# Reading the interface between a minibinder and a Lysinibacillus regulator

The target is a helix-turn-helix transcriptional regulator from Lysinibacillus, possibly just one domain of it. Its site is largely helical, with hydrophobic patches bordered by charged side chains.

Target sequence: MIGERIQEIRKENGLSQEEFGKRLAVSRNVVAKYENGLVEPPELFINHLCIKFGVSENWLKTGEGEIYGAITEEDLFSEKLGKILASENDMIKDIISKASELDDDYLLMLHQLIDGMLAKQLKK

Starting minibinder, 83 residues: EFDDEDDFDLYFYLETRTPSELKEFFEQRLEEMFEEYPDVISEEYYENVKNLFFLLFDIVENDKAKALFLLFFLEALEEKLEQ

In silico complex, binder last:
Amino acid sequence: MIGERIQEIRKENGLSQEEFGKRLAVSRNVVAKYENGLVEPPELFINHLCIKFGVSENWLKTGEGEIYGAITEEDLFSEKLGKILASENDMIKDIISKASELDDDYLLMLHQLIDGMLAKQLKK
Amino acid sequence: EFDDEDDFDLYFYLETRTPSELKEFFEQRLEEMFEEYPDVISEEYYENVKNLFFLLFDIVENDKAKALFLLFFLEALEEKLEQ
């Protein structure tokens, strides 16, 4: 059951249900409901947990395959964008300035540039 | 005992929101953080972060990615503010 595998990940990380929930933005009660099978975890929760803890989505959902596995490029992009936007450095200003100059085609490319620019700016 | 609000499931809520409702959720959460950490968040920082989030949120094509972007951003921002 997916709830048992969720609990396994939590315990392997040495976290109480409350601590686990805090990292995943849900209450201890919601974590308990997921772990005990009272509520089916939403797809969004599964995605967030897998990215945050490096867990294979297939293993979490089915119990098959490696526990730790690949994060999709789409999931990785979402994580990196969030971190870039929370930065106090000049990256937010650079992203805003560049985004304001982009045509539609280049807006699609923006998230890839954010990853590259973040890496360059962190070297300073 | 009598605390019905302990059972709020953020993920279930966010999965059922439209993109416009997700923007409103972000705005409300950001405003709450501004009130919680008034010495750290200037009004200029608040507005710049909000406008950039909206811009990037609109260009993300996948609804799953939009919601994940929101979650990771709020998480990283909250961690920074707790320093």

At the outset, binder helix 1 lies against target P42, L44 and H48. Helix 4 runs from target L44 across to G82 and L85, and helix 3 also reaches L85. A script chooses the mutations, applying each to the best design so far. All structures and outcomes here are computed, and none has been confirmed by experiment.

## The N-terminal region and helix 4

We begin with D9->W, at a binder loop aspartate that hydrogen-bonds to target Y34. The mutation is predicted to weaken binding. The variant cannot be placed reliably on the target, so I can only suggest that a bulky indole is a poor substitute for the carboxylate.

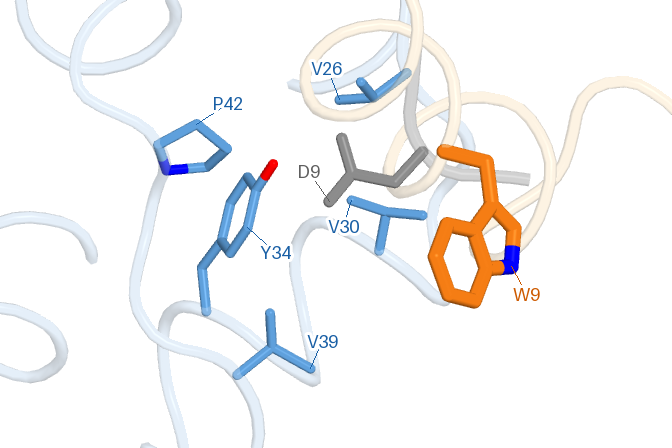
D9->W laid onto the earlier pose, with the old side chain gray, the new one orange and target residues, including V30, Y34 and P42, blue. Only one of the repeated predictions is pictured each time, with dashes for its possible hydrogen bonds; the text counts only contacts that most of the models share.

A65->Q lengthens a helix 4 alanine that only grazes target E74 and S78. With it applied, predicted binding is enhanced, and Q65 is carried forward. The glutamine rests against E74 and hydrogen-bonds to target D75 and S78, while binder L56 gains contact with target L81. The amide probably reaches polar partners that a methyl group cannot use.

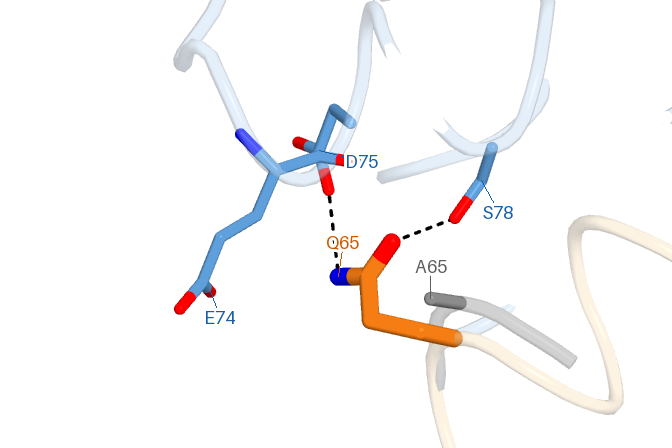
A65->Q beside target E74, D75 and S78.

## Helices 1 and 3

F12->Y adds a hydroxyl to a helix 1 ring that brushes target P42. The modelled complex is about as stable as before, and F12 stays. Tyrosine contacts target V39 and P42 and hydrogen-bonds to the backbone of E40, but these additions bring no clear benefit.

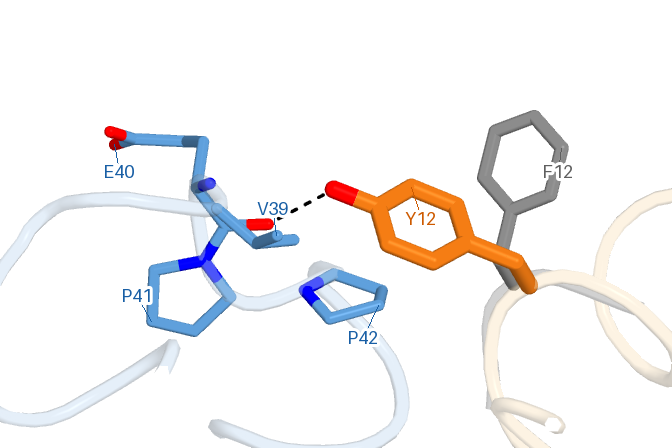
F12->Y near target V39, E40 and P42.

On helix 3, L52->F replaces a leucine that skims target I84, L85 and I96. This weakens predicted binding and is dropped. The ring lies against target L85, K93 and I96, and binder Q65 gains a backbone hydrogen bond to target S78, so the contacts do not explain the loss.

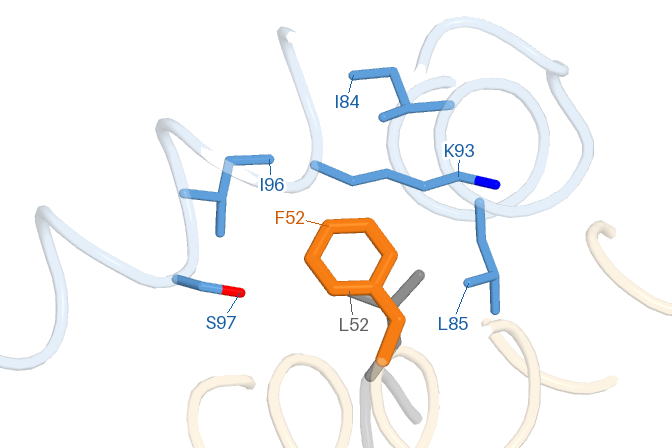
L52->F among target L85, K93 and I96.

Y11->R changes a helix 1 tyrosine nestled among target L24, V26, P42, L44, F45 and H48, with hydrogen bonds to H48 and the L24 backbone. Expected binding is greatly reduced, so Y11 stays. No dependable arrangement emerges for the variant; a flexible, charged side chain presumably suits this largely hydrophobic pocket poorly.

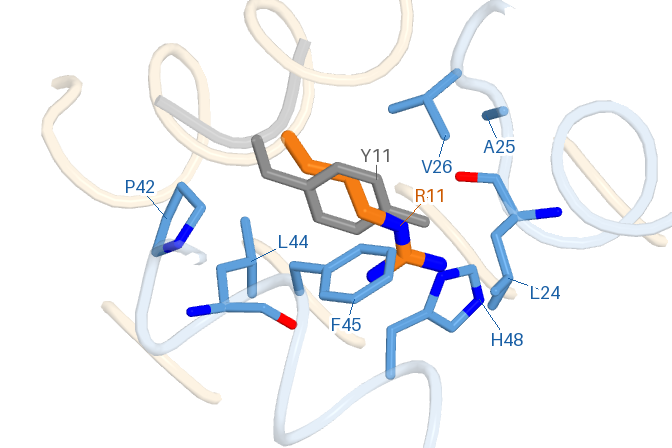
Y11->R laid onto the earlier pose, with target L24, P42, L44, F45 and H48.

L56->I moves the branch point of a helix 3 side chain that touches target L81. Computed stability is essentially unchanged, and leucine is retained. Isoleucine meets the same L81, so either shape seems adequate in this design.

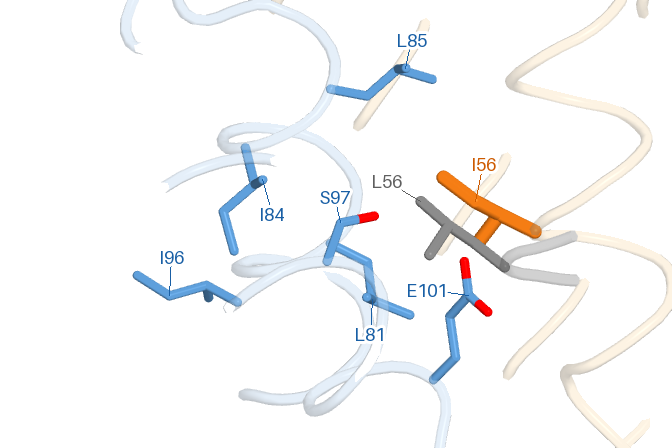
L56->I near target L81, L85 and I96.

L10->R puts a charge on helix 1 where leucine leans on target A25. It leaves predicted binding about as it is and is not adopted. Arginine keeps the A25 contact, perhaps through its aliphatic stem.

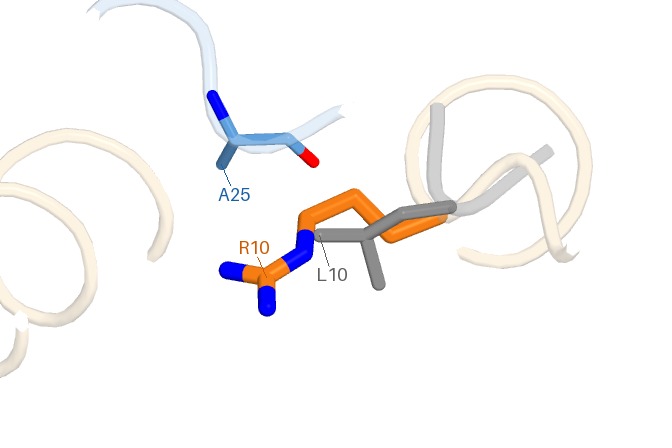
L10->R next to target A25.

## Where helices 3 and 4 meet charged residues

Q65->D alters the binder glutamine that touches target E74 and hydrogen-bonds to D75 and S78. With aspartate there, predicted binding is reduced, and Q65 remains. The variant's placement is uncertain, but a shorter, negative side chain would plausibly lose reach and be repelled by the two acids.

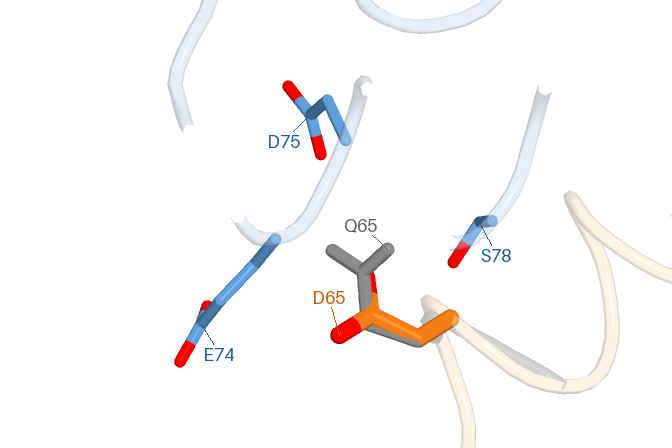
Q65->D laid onto the earlier pose beside target E74, D75 and S78.

L52->Y returns to the helix 3 leucine in marginal contact with target I84, L85 and I96. It stabilizes the modelled complex and joins Q65 in the best design so far. Tyrosine lies against target K93 and D94. Nearby, binder Y45 gains contact with target A86 and E88, and binder N48 hydrogen-bonds to target D90. Since phenylalanine fares worse here, the hydroxyl is the likely difference, suiting the ring's tip to charged neighbours.

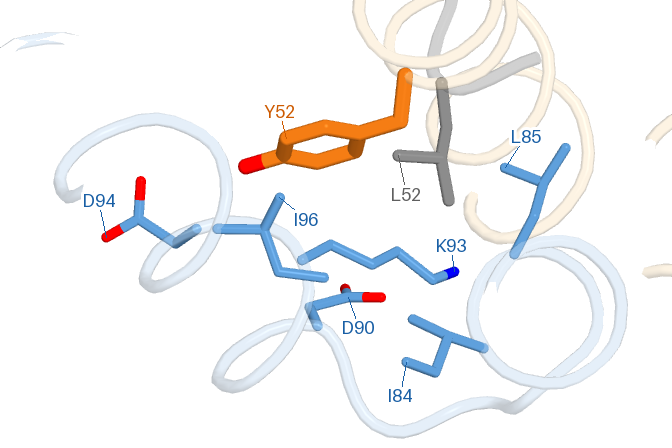
L52->Y with target L85, D90, K93 and D94.

## The N-terminal loop

D4->N neutralizes a binder aspartate that forms a salt bridge with target R28. Predicted binding is much the same, and D4 stays. Asparagine finds no lasting partner, suggesting that this peripheral bridge contributes little.

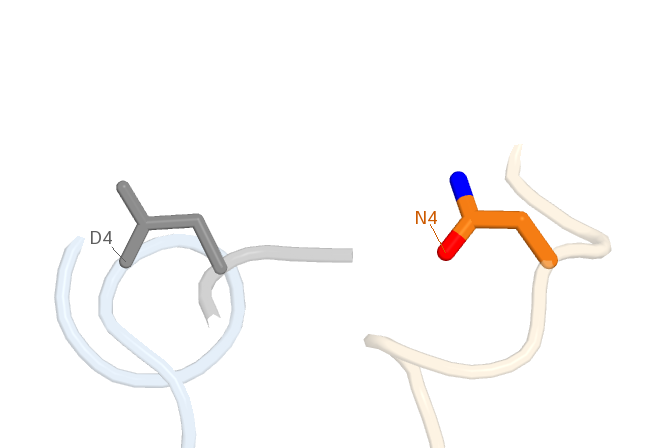
D4->N with the old binder laid onto the new pose and no target residue near enough to draw.

F2->N replaces a binder ring that has no persistent contact with the target. Binding is expected to be maintained, and the mutation is not kept. Asparagine makes no lasting contact either, as befits a position outside the interface.

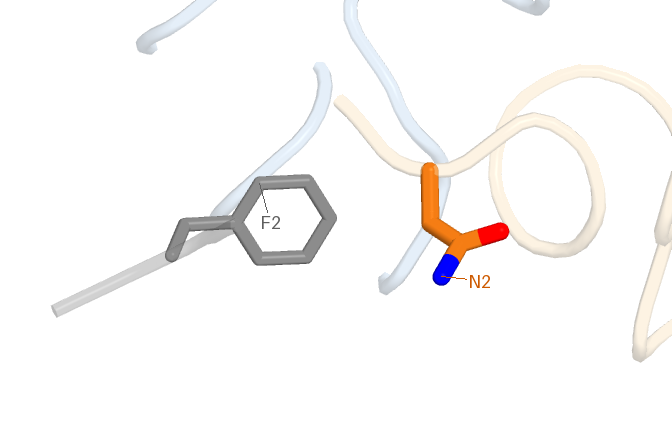
F2->N with the old binder laid onto the new pose, too far from the target for its residues to be drawn.

## Helix 3, helix 1 and the adjoining loop

N48->K changes a helix 3 asparagine hydrogen-bonded to target D90 and K93. The complex's predicted stability hardly moves, so N48 stays. Lysine forms a salt bridge with D90, apparently an even exchange of polar interactions.

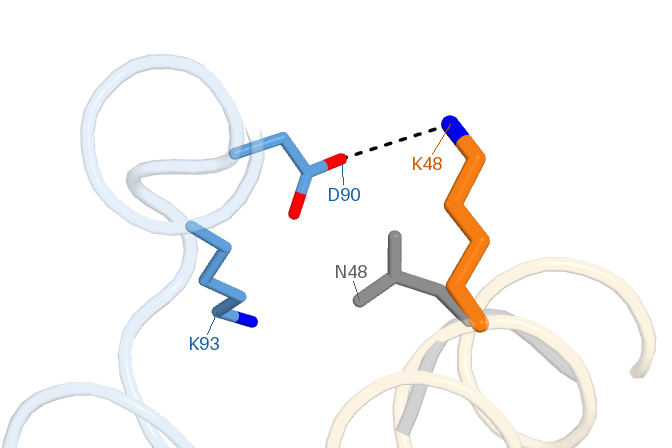
N48->K facing target D90 and K93.

Y11->H puts a smaller ring in the pocket where the binder's tyrosine touches target L24, V26, P42, L44, F45 and H48. This strengthens predicted binding, and H11 is carried forward. Histidine keeps the hydrogen bonds to H48 and the L24 backbone and still sits against P42, L44, F45 and H48. Binder E75 gains a hydrogen bond to H48, although binder D7, E15 and N48 give up interactions with target K33, E43 and K93, respectively. Given the arginine result, I infer that the pocket prefers a hydrogen-bonding ring, and that a compact one fits more easily.

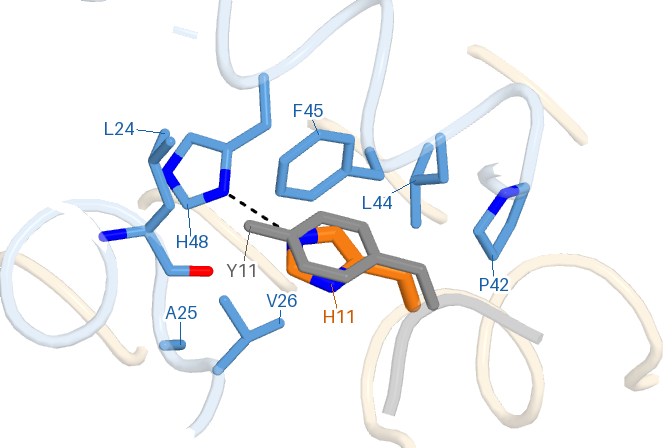
Y11->H among target L24, P42, L44, F45 and H48.

D9->N removes the charge from the binder loop aspartate, which now only grazes target Y34 and P42. With it applied, computed binding is reduced, and D9 is retained. Asparagine hydrogen-bonds to Y34, so the contacts do not account for the result. Both replacements tried here remove a negative charge, which may be what matters.

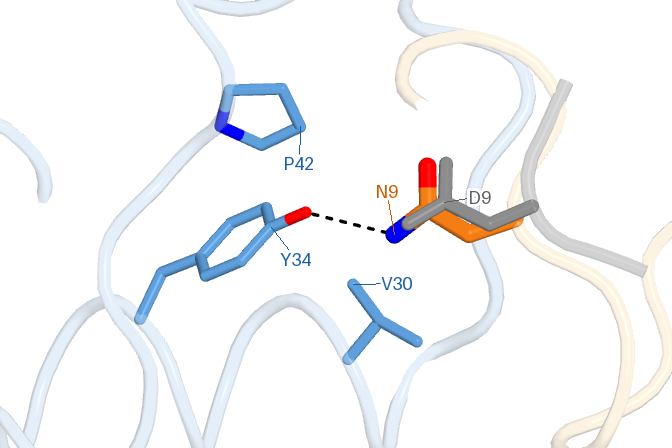
D9->N near target V30, Y34 and P42.

## Along helix 3 and its following loop

L56->I comes up again, with the binder leucine now contacting target L81, L85 and I96. It strongly destabilizes the modelled complex and is discarded. Isoleucine keeps those neighbours, but binder H11 loses contact with target P42, binder Y45 no longer rests on target A86, and binder E75 loses its hydrogen bond to target H48. Binder D7 and E15 regain their interactions with target K33 and E43. The same mutation is neutral before Y52 and H11 arrive, so perhaps the interface now accommodates a beta-branched residue only by shifting elsewhere.

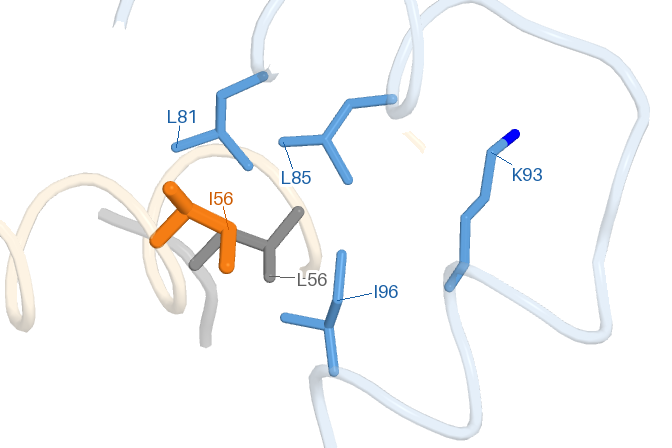
L56->I with target L81, L85, K93 and I96.

V49->Y enlarges a helix 3 valine that rests on target L85. It weakens predicted binding, so V49 stays. Tyrosine touches L85 and A86 and hydrogen-bonds to the A86 backbone, while binder Y45 loses its own hold on A86. The two tyrosines probably compete, and new contacts from binder L55 to target S97 and binder K80 to target A86 do not compensate.

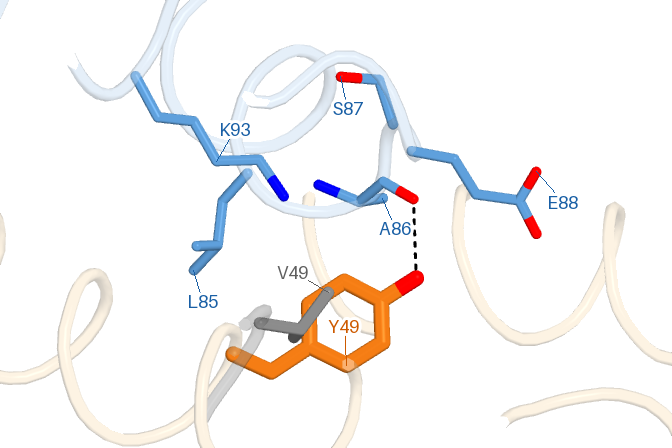
V49->Y beside target L85, A86 and E88.

V60->I extends a binder loop valine that just reaches target L81. Predicted binding is maintained, and valine is kept. Isoleucine meets L81 more fully, but the extra contact seems too modest to matter.

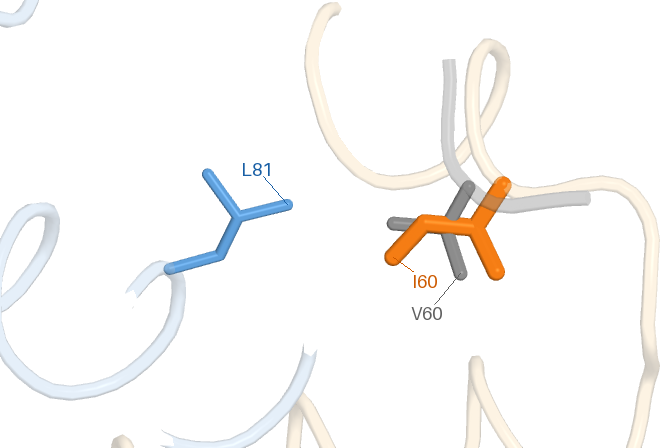
V60->I next to target L81.

## Helix 1 beside target P42

F12->M swaps the binder ring that brushes target P42 for a flexible chain. The outcome is a less stable computed complex, and F12 remains. Methionine settles against P42 while binder H11 loses that contact; binder E15 and K64 gain contacts with target E43 and N47. Since tyrosine is tolerated, an aromatic ring here may help keep H11 seated.

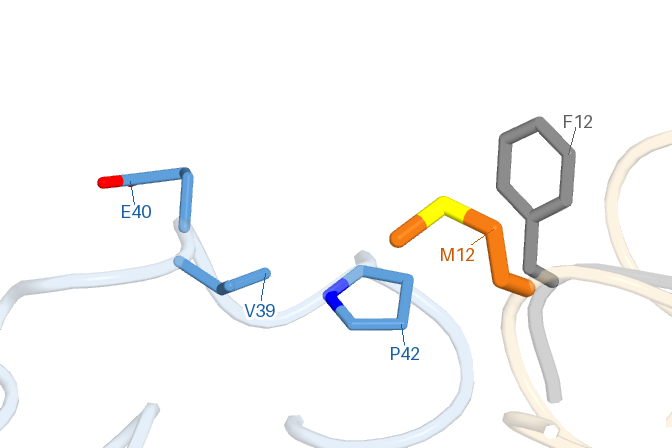
F12->M near target V39, E40 and P42.

## The interface as a whole

The best design overall carries Y11->H, L52->Y and A65->Q. It is predicted to bind far better than the starting design, and its interface is modelled with confidence.

Final sequence: EFDDEDDFDLHFYLETRTPSELKEFFEQRLEEMFEEYPDVISEEYYENVKNYFFLLFDIVENDKQKALFLLFFLEALEEKLEQ

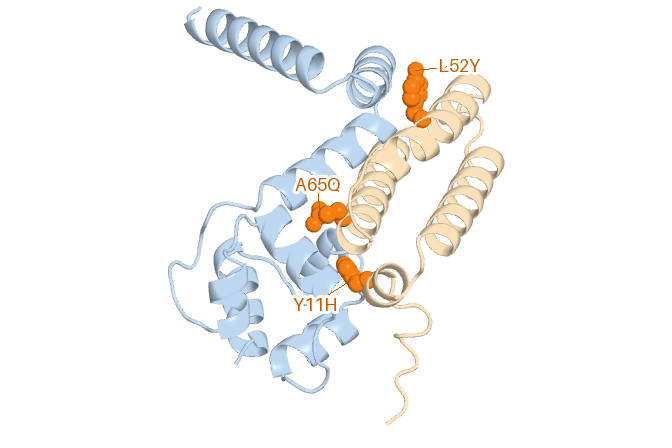
The final complex, with the target pale blue, the binder pale orange and the side chains that differ from the start as orange spheres.

The predictions favor a hydrophobic centre with well-matched polar groups around it. Binder L14, A67, L68, L71 and F72 cover the target patch around L44, H48 and I51, while V49, F53, L56, F69 and F73 cover the one around L81 and L85. Binder K64, E75 and K80 form salt bridges with target D75, K52 and E88. Most of these positions are never mutated, so their importance is inferred from the structure.

Among the binder positions tested, the predictions favor a compact, hydrogen-bonding ring at 11, an aromatic at 12, tyrosine at 52 facing target K93 and D94, and a long neutral amide at 65 reaching target D75 and S78. They also favor keeping aspartate at 9, valine at 49 and leucine at 56, while the substitutions tried at 2, 4, 10, 48 and 60 make little difference. They argue against arginine at 11, methionine at 12, phenylalanine at 52, aspartate at 65, a bulky ring at 49 and, once Y52 and H11 are present, isoleucine at 56.